# Nanobody substitutions at the terminal helices of Profilin-A

The nanobody covers a surface of Profilin-A from Physarum polycephalum formed by the N-terminal and C-terminal helices and nearby loop residues. Aromatic and aliphatic side chains lie there among polar and charged ones.

Target sequence: SWQAYVDDQLVGTGHVIGAAIIGHDGNVWASKNLSLKAGEGAKIVNGFKDSASVLSGGIFVDGQKYLTIKADDKSIYGKKGAGGVVLVKTGQSVLIGHYNETIQPGQATTVVEKLADYLRENGY

Starting nanobody: QLQLVESGGGLVQAGGSMRLSCAASRNVDSLGMGWHRQAPGKQRELVAKILSDPSYYADSVKGRFTISRDNTKNTVYLQMNSLKVEDTAVYYCAAYNILTDTRYWGQGTQVTVSS

Here is the predicted structure of the unmutated complex.
């Protein structure tokens, strides 16, 4: 199940403290320790279509605004203090990872990007 | 360490049906699961794969075979309908762990389709 992927392959690694998988329609397939507010899923998906907008305006995840430090058609990385978010788009989904000061940002980006690659290879 | 044990194989007449089971020794909910087969004198081929939903069927089995999983039993199934003599093979269950880039194999179960 998608919940098992969130639980085991994202949060369970210890390299993100919260995670979600959402569809390109903005609906949440699964989440743990991360609750998107109304409209956030759709705005996240649309951010991949307009990198300049999210680079200038930031990105909202779970009611928090993150400063966008990288954005292209496949990946959006945001920072807030010592924590941040990693957003990676696949053919059918967007993977979201949240990390705090106890986690190296590179560890979070690696685990989210690796799962995204796997989903892409398998038609998701 | 994950152990996979296949069952349900045997002899079946062409046109018949058979269900294979693959029991895992621990939780496999976050693993990709699949069935491969190896006919005599041929290379092992991927038959079907499932993540959360079925993600692959070989062209030769589309519409006849269905992969499914019951995570409460740590079990993956292959429902094989409209069996043909060319489906005769040893069928192997496989699991893939993306975190460790590791693939696990069962020891296989023989399926023989007689005409």
């Amino acid at each position: 199940s998608w919940q098992a992927y969130v639980d085991d392959q994202l949060v369970g690694t210890g390299h993100v403290i919260g995670a979600a998988i959402i569809g390109h329609d903005g609906n949440v397939w699964a989440s743990k320790n991360l609750s998107l507010k109304a409209g956030e899923g759709a705005k996240i998906v649309n951010g991949f279509k307009d990198s300049a907008s999210v680079l200038s305006g930031g990105i909202f995840v779970d009611g928090q605004k993150y400063l966008t430090i990288k954005a292209d058609d496949k990946s959006i990385y945001g920072k807030k203090g010592a924590g941040g978010v990693v957003l990676v788009k696949t053919g059918q989904s967007v993977l979201i990872g949240h990390y705090n000061e106890t986690i190296q940002p590179g560890q979070a980006t690696t685990v989210v990007e690796k799962l995204a690659d796997y989903l892409r290879e398998n038609g998701y | 360490q994950l152990q996979l044990v296949e069952s349900g194989g045997g002899l079946v007449q062409a046109g018949g049906s058979m269900r294979l089971s693959c029991a895992a020794s621990r939780n496999v909910d976050s693993l990709g699961m699949g069935w491969h087969r190896q006919a005599p004198g041929k290379q092992r081929e991927l038959v079907a794969k499932i993540l959360s939903d079925p993600s692959y069927y070989a062209d030769s089995v589309k519409g006849r075979f269905t992969i499914s999983r019951d995570n409460t039993k740590n079990t993956v199934y292959l429902q094989m309908n409209s069996l043909k003599v060319e489906d005769t093979a040893v069928y192997y269950c496989a699991a893939y762990n993306i975190l460790t880039d590791t693939r696990y194999w069962g020891q296989g179960t023989q399926v023989t389709v007689s005409s």

Numbering is sequential along each chain and follows no antibody scheme. All structures are predicted, and each effect reflects a computed assessment of the interface rather than a measurement. Every variant is built on and compared with the incumbent, the best design so far.

## K49S

Computed binding goes down with K49S in CDR2. Neither the start nor the variant is placed reliably on the target, so contacts cannot explain the loss.

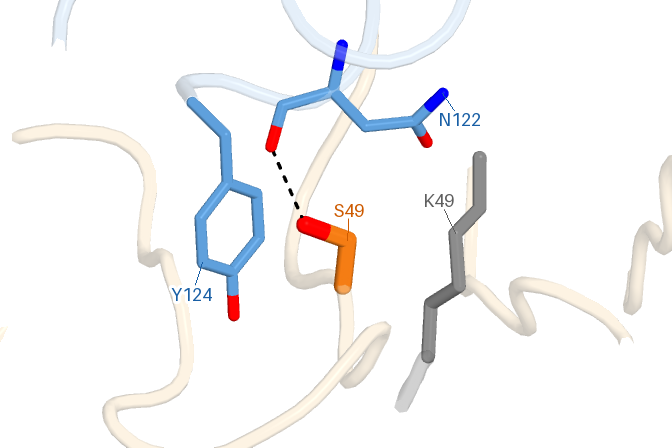
K49S, with the old side chain in gray, the new one in orange, and target residues Asn122 and Tyr124 in blue. In every panel, a dashed line is a polar contact in that particular model; some don't hold up in repeat predictions, and the text doesn't count them.

## D53W

D53W in CDR2 leaves computed binding about the same. Exchanging a small acid for a large aromatic ring yields no dependable binding geometry, and the start remains the incumbent.

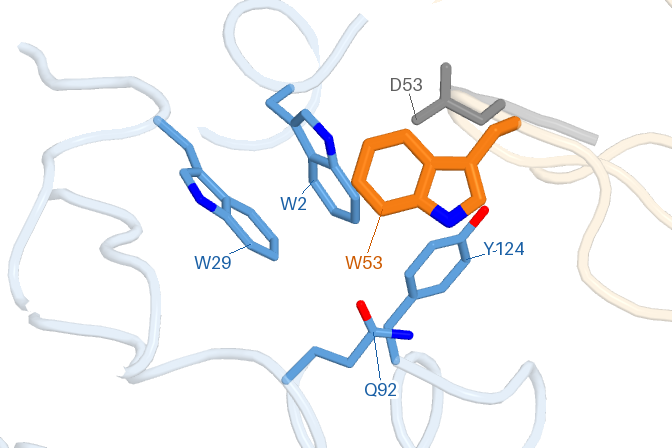
D53W with target residues Trp2, Trp29, Gln92 and Tyr124.

## K49Q and S55H

Together, the CDR2 substitutions K49Q and S55H send computed binding down. The placement is still uncertain, and neither can be blamed individually.

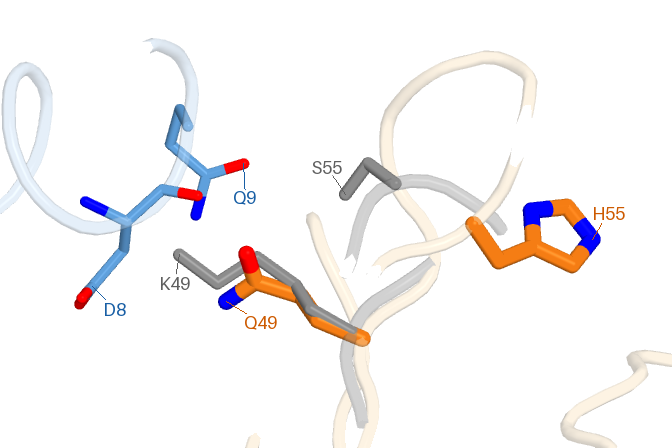
K49Q and S55H, with the old binder overlaid on the new pose, and target residues Asp8 and Gln9.

## Y96K

With Y96K in CDR3, computed binding holds roughly level. The complex is too uncertain to show what either the ring or the amine does, and Tyr96 stays.

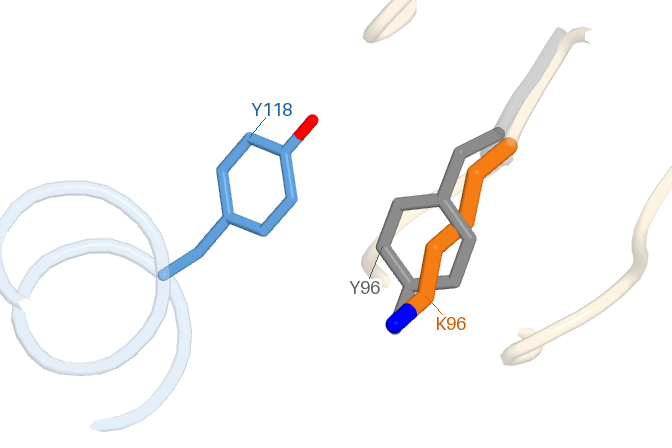
Y96K with target residue Tyr118.

## P54R and N97R

Pairing P54R in CDR2 with N97R in CDR3 takes computed binding slightly down. The variant adds positive charge to both loops, but offers no trustworthy contacts to interpret.

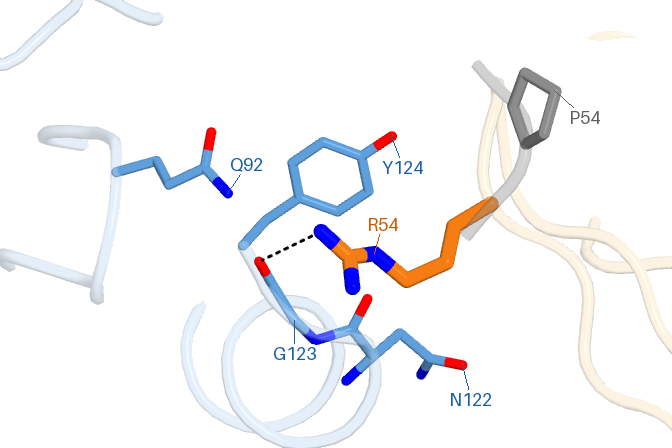
P54R with target residues Gln92, Asn122, Gly123 and Tyr124.

## S55A

S55A in CDR2 brings computed binding down. Without a settled pose, the cost of removing this hydroxyl is unexplained, and the start is still the incumbent.

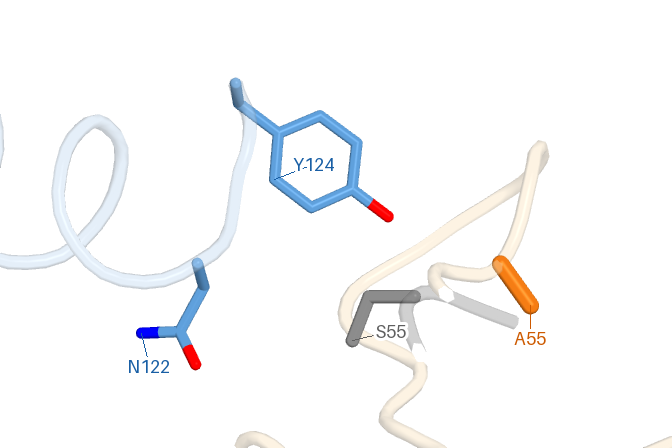
S55A with target residues Asn122 and Tyr124.

## P54R and L99S

When P54R is combined with L99S in CDR3, computed binding goes up sharply, and the variant becomes the incumbent. The nanobody now adopts a well-defined pose. Its Arg54 hydrogen-bonds to the backbone of target Gly123 and lies against Tyr124, while its Ser99 bonds to target Gln9 through both backbone and hydroxyl.

A small polar residue plausibly suits the glutamine amide better than leucine does. Neither substitution is tested alone, however, so the gain belongs to the pair.

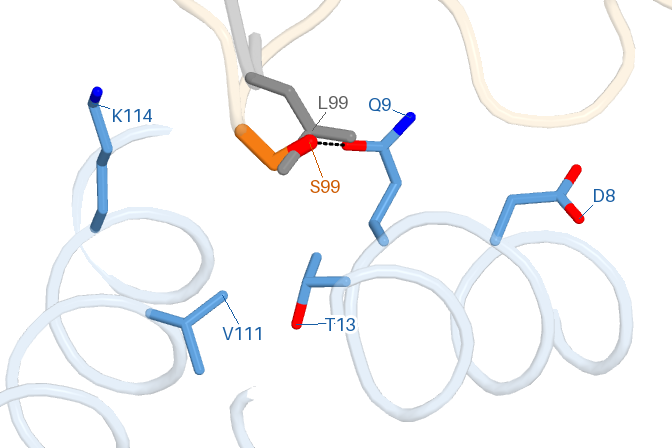
L99S with target residues Asp8, Gln9, Thr13, Val111 and Lys114.

## D29L

Computed binding is essentially unchanged by D29L in CDR1, which is not kept. Binder Asp29 rests against target Ala4, whereas leucine only grazes Ser1, Ala4 and Tyr5. Binder Ile98 also loses contact with target Lys114, suggesting that neither lost contact contributes much.

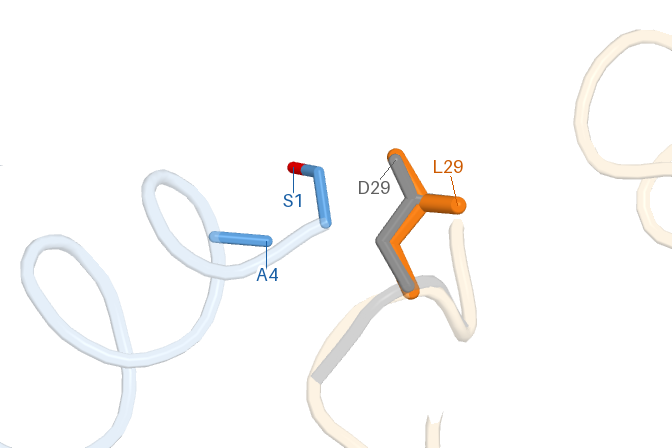
D29L with target residues Ser1 and Ala4.

## I98V and D101K

The CDR3 pair I98V and D101K makes little difference to computed binding, and the incumbent stands. Binder Ile98 contacts target Lys114, Leu115 and Tyr118, of which valine retains only Tyr118. Binder Lys101 presses against target Lys114, which aspartate only brushed, bringing like charges together. Gains elsewhere, including a hydrogen bond from binder Lys49 to target Asn122, may offset these costs.

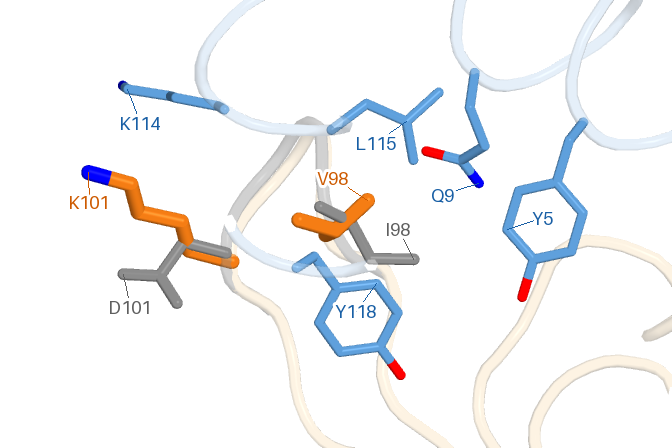
I98V and D101K with target residues Tyr5, Gln9, Lys114, Leu115 and Tyr118.

## S52N

S52N in CDR2 moves computed binding up and is carried forward. Asparagine keeps serine's packing against target Trp2 and Tyr124, and also reaches target Ser1, hydrogen-bonding to its backbone. The longer side chain probably helps by spanning the gap to the target's N-terminus. Elsewhere, binder Arg54 gains a hydrogen bond to target Gln92, and binder Asp29 leaves target Ala4.

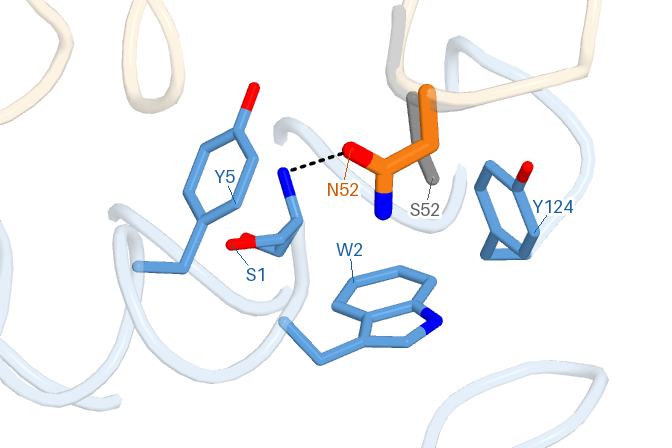
S52N with target residues Ser1, Trp2, Tyr5 and Tyr124.

## D29E

Computed binding edges up with D29E, which joins the incumbent. Binder Asp29 by now only skims the target, whereas glutamate packs against Ser1 and Ala4 and hydrogen-bonds to the backbone and side chain of Ser1. The extra methylene appears to bring the carboxylate within reach. Binder Asn52 also gains packing and a backbone hydrogen bond with target Tyr5.

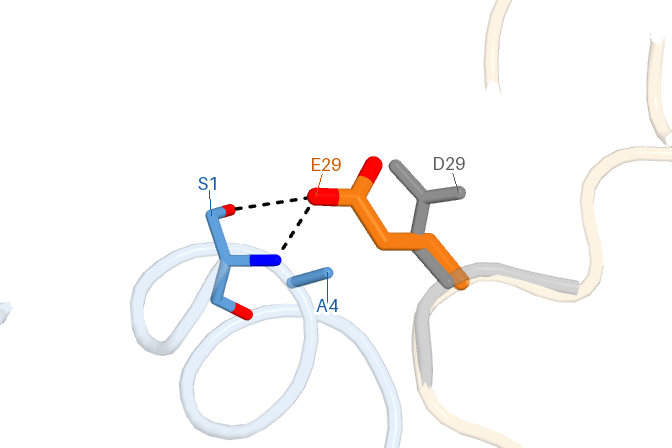
D29E with target residues Ser1 and Ala4.

## N52I and I98V

With N52I and I98V together, computed binding goes up, and both are kept. Binder Ile52 gives up asparagine's hydrogen bonds and nestles against target Ser1, Trp2, Tyr5 and Tyr124, a largely aromatic patch that should suit a branched hydrocarbon. Binder Val98 keeps isoleucine's contacts with target Leu115 and Tyr118 and adds Gln9 and Lys114, while binder Leu51 reaches target Leu119.

Better nonpolar packing is a likely cause. The earlier neutral result for I98V included D101K and a different incumbent, so it cannot apportion the credit.

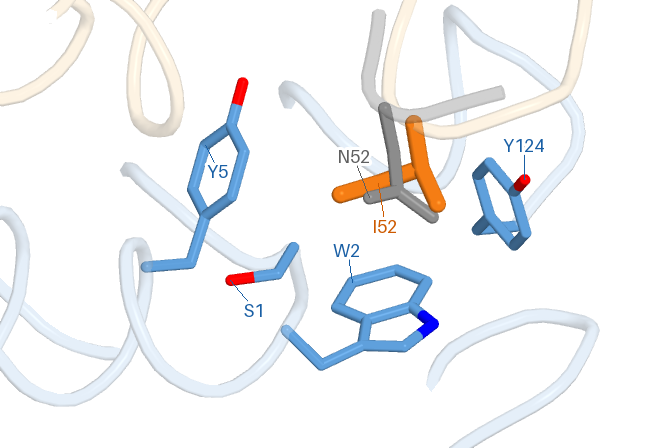
N52I with target residues Ser1, Trp2, Tyr5 and Tyr124.

## R54Y

R54Y leaves computed binding about level and is not adopted. Arginine's hydrogen bond to the target Gly123 backbone gives way to tyrosine packing along Asn122, Gly123 and Tyr124, with a bond from its own backbone to Tyr124. Binder Asp53 loses a hydrogen bond to target Tyr124, and binder Glu29 its backbone bond to target Ser1. Gains and losses seem to cancel.

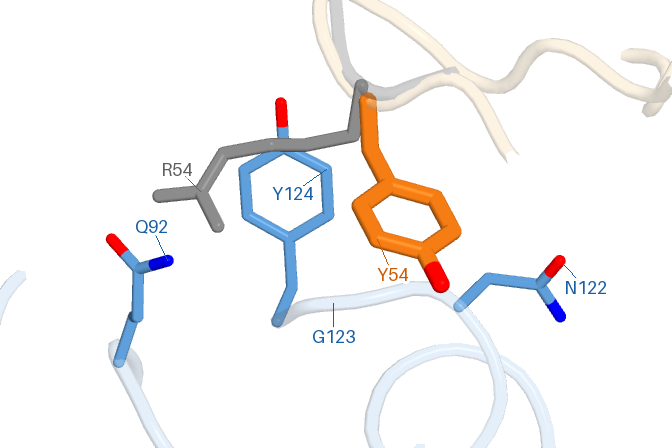
R54Y with target residues Gln92, Asn122, Gly123 and Tyr124.

## K49S and I52V

Shortening two CDR2 side chains through K49S and I52V sends computed binding down. Binder Lys49 hydrogen-bonds to target Asn122, whereas serine finds no lasting partner. Binder Val52 keeps the aromatic contacts but loses target Ser1. Hydrogen bonds from binder Glu29 to Ser1 also disappear, and binder Arg54 shifts its bond from target Gly123 to Gln92. The earlier drop with K49S alone suggests that losing lysine contributes, though valine may too.

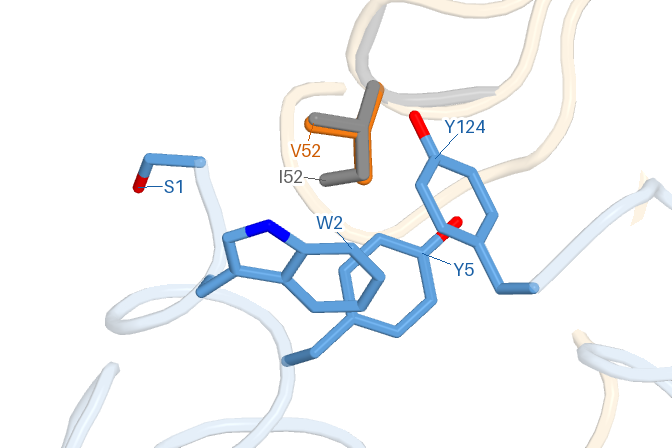
I52V with target residues Ser1, Trp2, Tyr5 and Tyr124.

## E29H

Computed binding goes down with E29H, so glutamate stays. Histidine preserves the backbone-to-backbone hydrogen bond with target Ser1 but not the side-chain bond, perhaps because its ring cannot match glutamate's flexible reach. Binder Leu51 also loses packing against target Tyr5 and Leu119, which added contacts at binder Ser99 apparently do not repay.

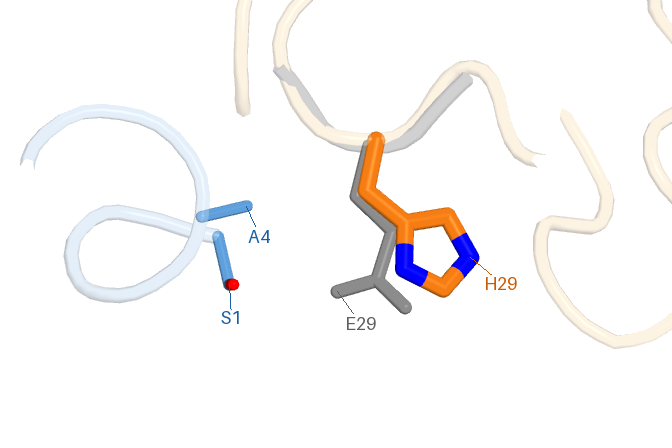
E29H with target residues Ser1 and Ala4.

## V98P and D101E

V98P with D101E produces no appreciable shift in computed binding, and neither is retained. Binder Pro98 keeps valine's contacts with target Gln9, Leu115 and Tyr118 but loses Lys114. Binder Glu101 forms a salt bridge with that lysine, which aspartate scarcely reached. Any benefit may be cancelled by the loss of hydrogen bonds between binder Glu29 and target Ser1.

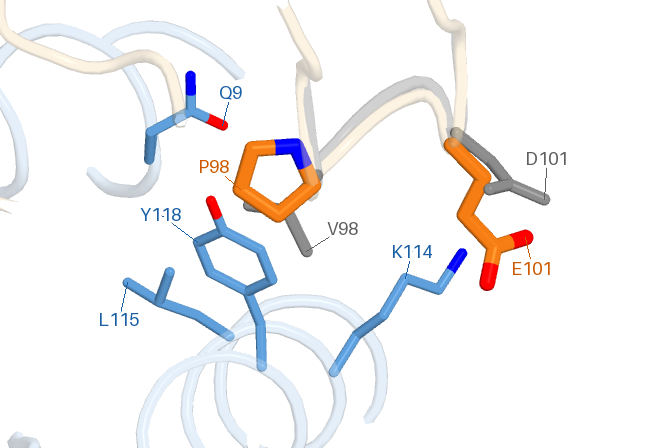
V98P and D101E with target residues Gln9, Lys114, Leu115 and Tyr118.

## L51Y

L51Y in CDR2 drives computed binding steeply down. Binder Leu51 sits among target Tyr5, Tyr118, Leu119, Asn122 and Tyr124, bridging the helices. Tyrosine gains a hydrogen bond to Asn122 but packs only against that residue and Tyr124, suggesting that it is too large for the hydrophobic recess. Its neighbors are disturbed as well: binder Lys49 loses its bond to target Asn122, and binder Ile52 its contact with target Ser1.

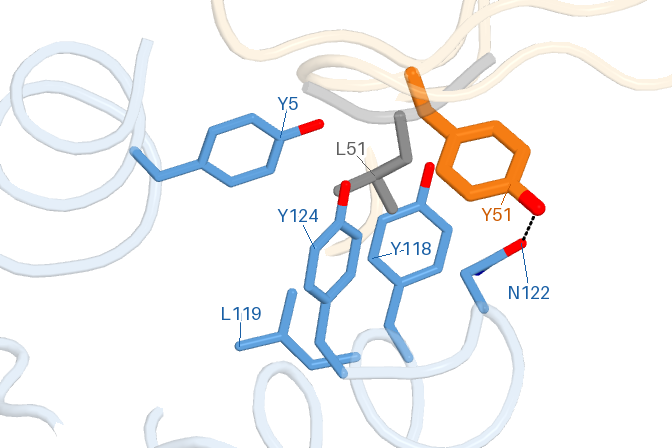
L51Y with target residues Tyr5, Tyr118, Leu119, Asn122 and Tyr124.

## The resulting design: D29E, S52I, P54R, I98V and L99S

The best design overall is the incumbent established by N52I and I98V. Its computed binding is far above that of the start, and its interface is predicted with confidence.

Final sequence: QLQLVESGGGLVQAGGSMRLSCAASRNVESLGMGWHRQAPGKQRELVAKILIDRSYYADSVKGRFTISRDNTKNTVYLQMNSLKVEDTAVYYCAAYNVSTDTRYWGQGTQVTVSS

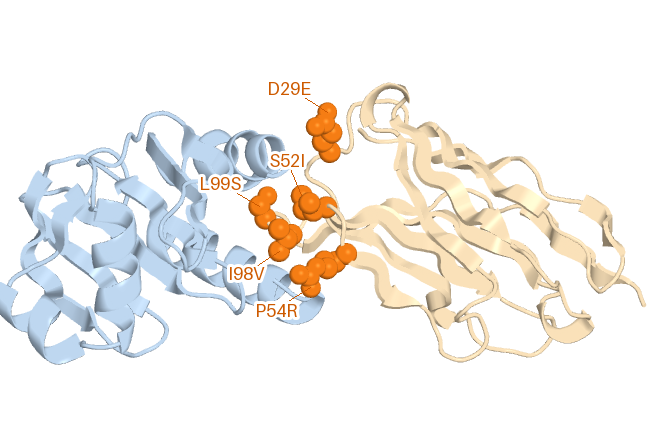
The final complex, with the target in pale blue, the binder in pale orange, and side chains that differ from the start as orange spheres.

## What the target wants from a binder

The predictions favor an aliphatic center: binder Leu51 between the helices, Ile52 against target Trp2, Tyr5 and Tyr124, and a compact nonpolar residue at binder position 98 against target Leu115 and Tyr118.

Around it, they favor hydrogen-bonding side chains of suitable length. Long ones link binder Glu29 to target Ser1 and binder Lys49 to target Asn122. Shorter ones link binder Ser30 to target Asp8, binder Asp53 to target Tyr124, and binder Asn97 and Ser99 to target Gln9. Arginine and tyrosine serve about equally at binder position 54, and a salt bridge from position 101 brings no net gain alongside V98P.

The predictions argue most strongly against a bulky ring like tyrosine at binder position 51. They also disfavor histidine at 29, shortening Lys49 and, on evidence from an uncertain pose, alanine at 55.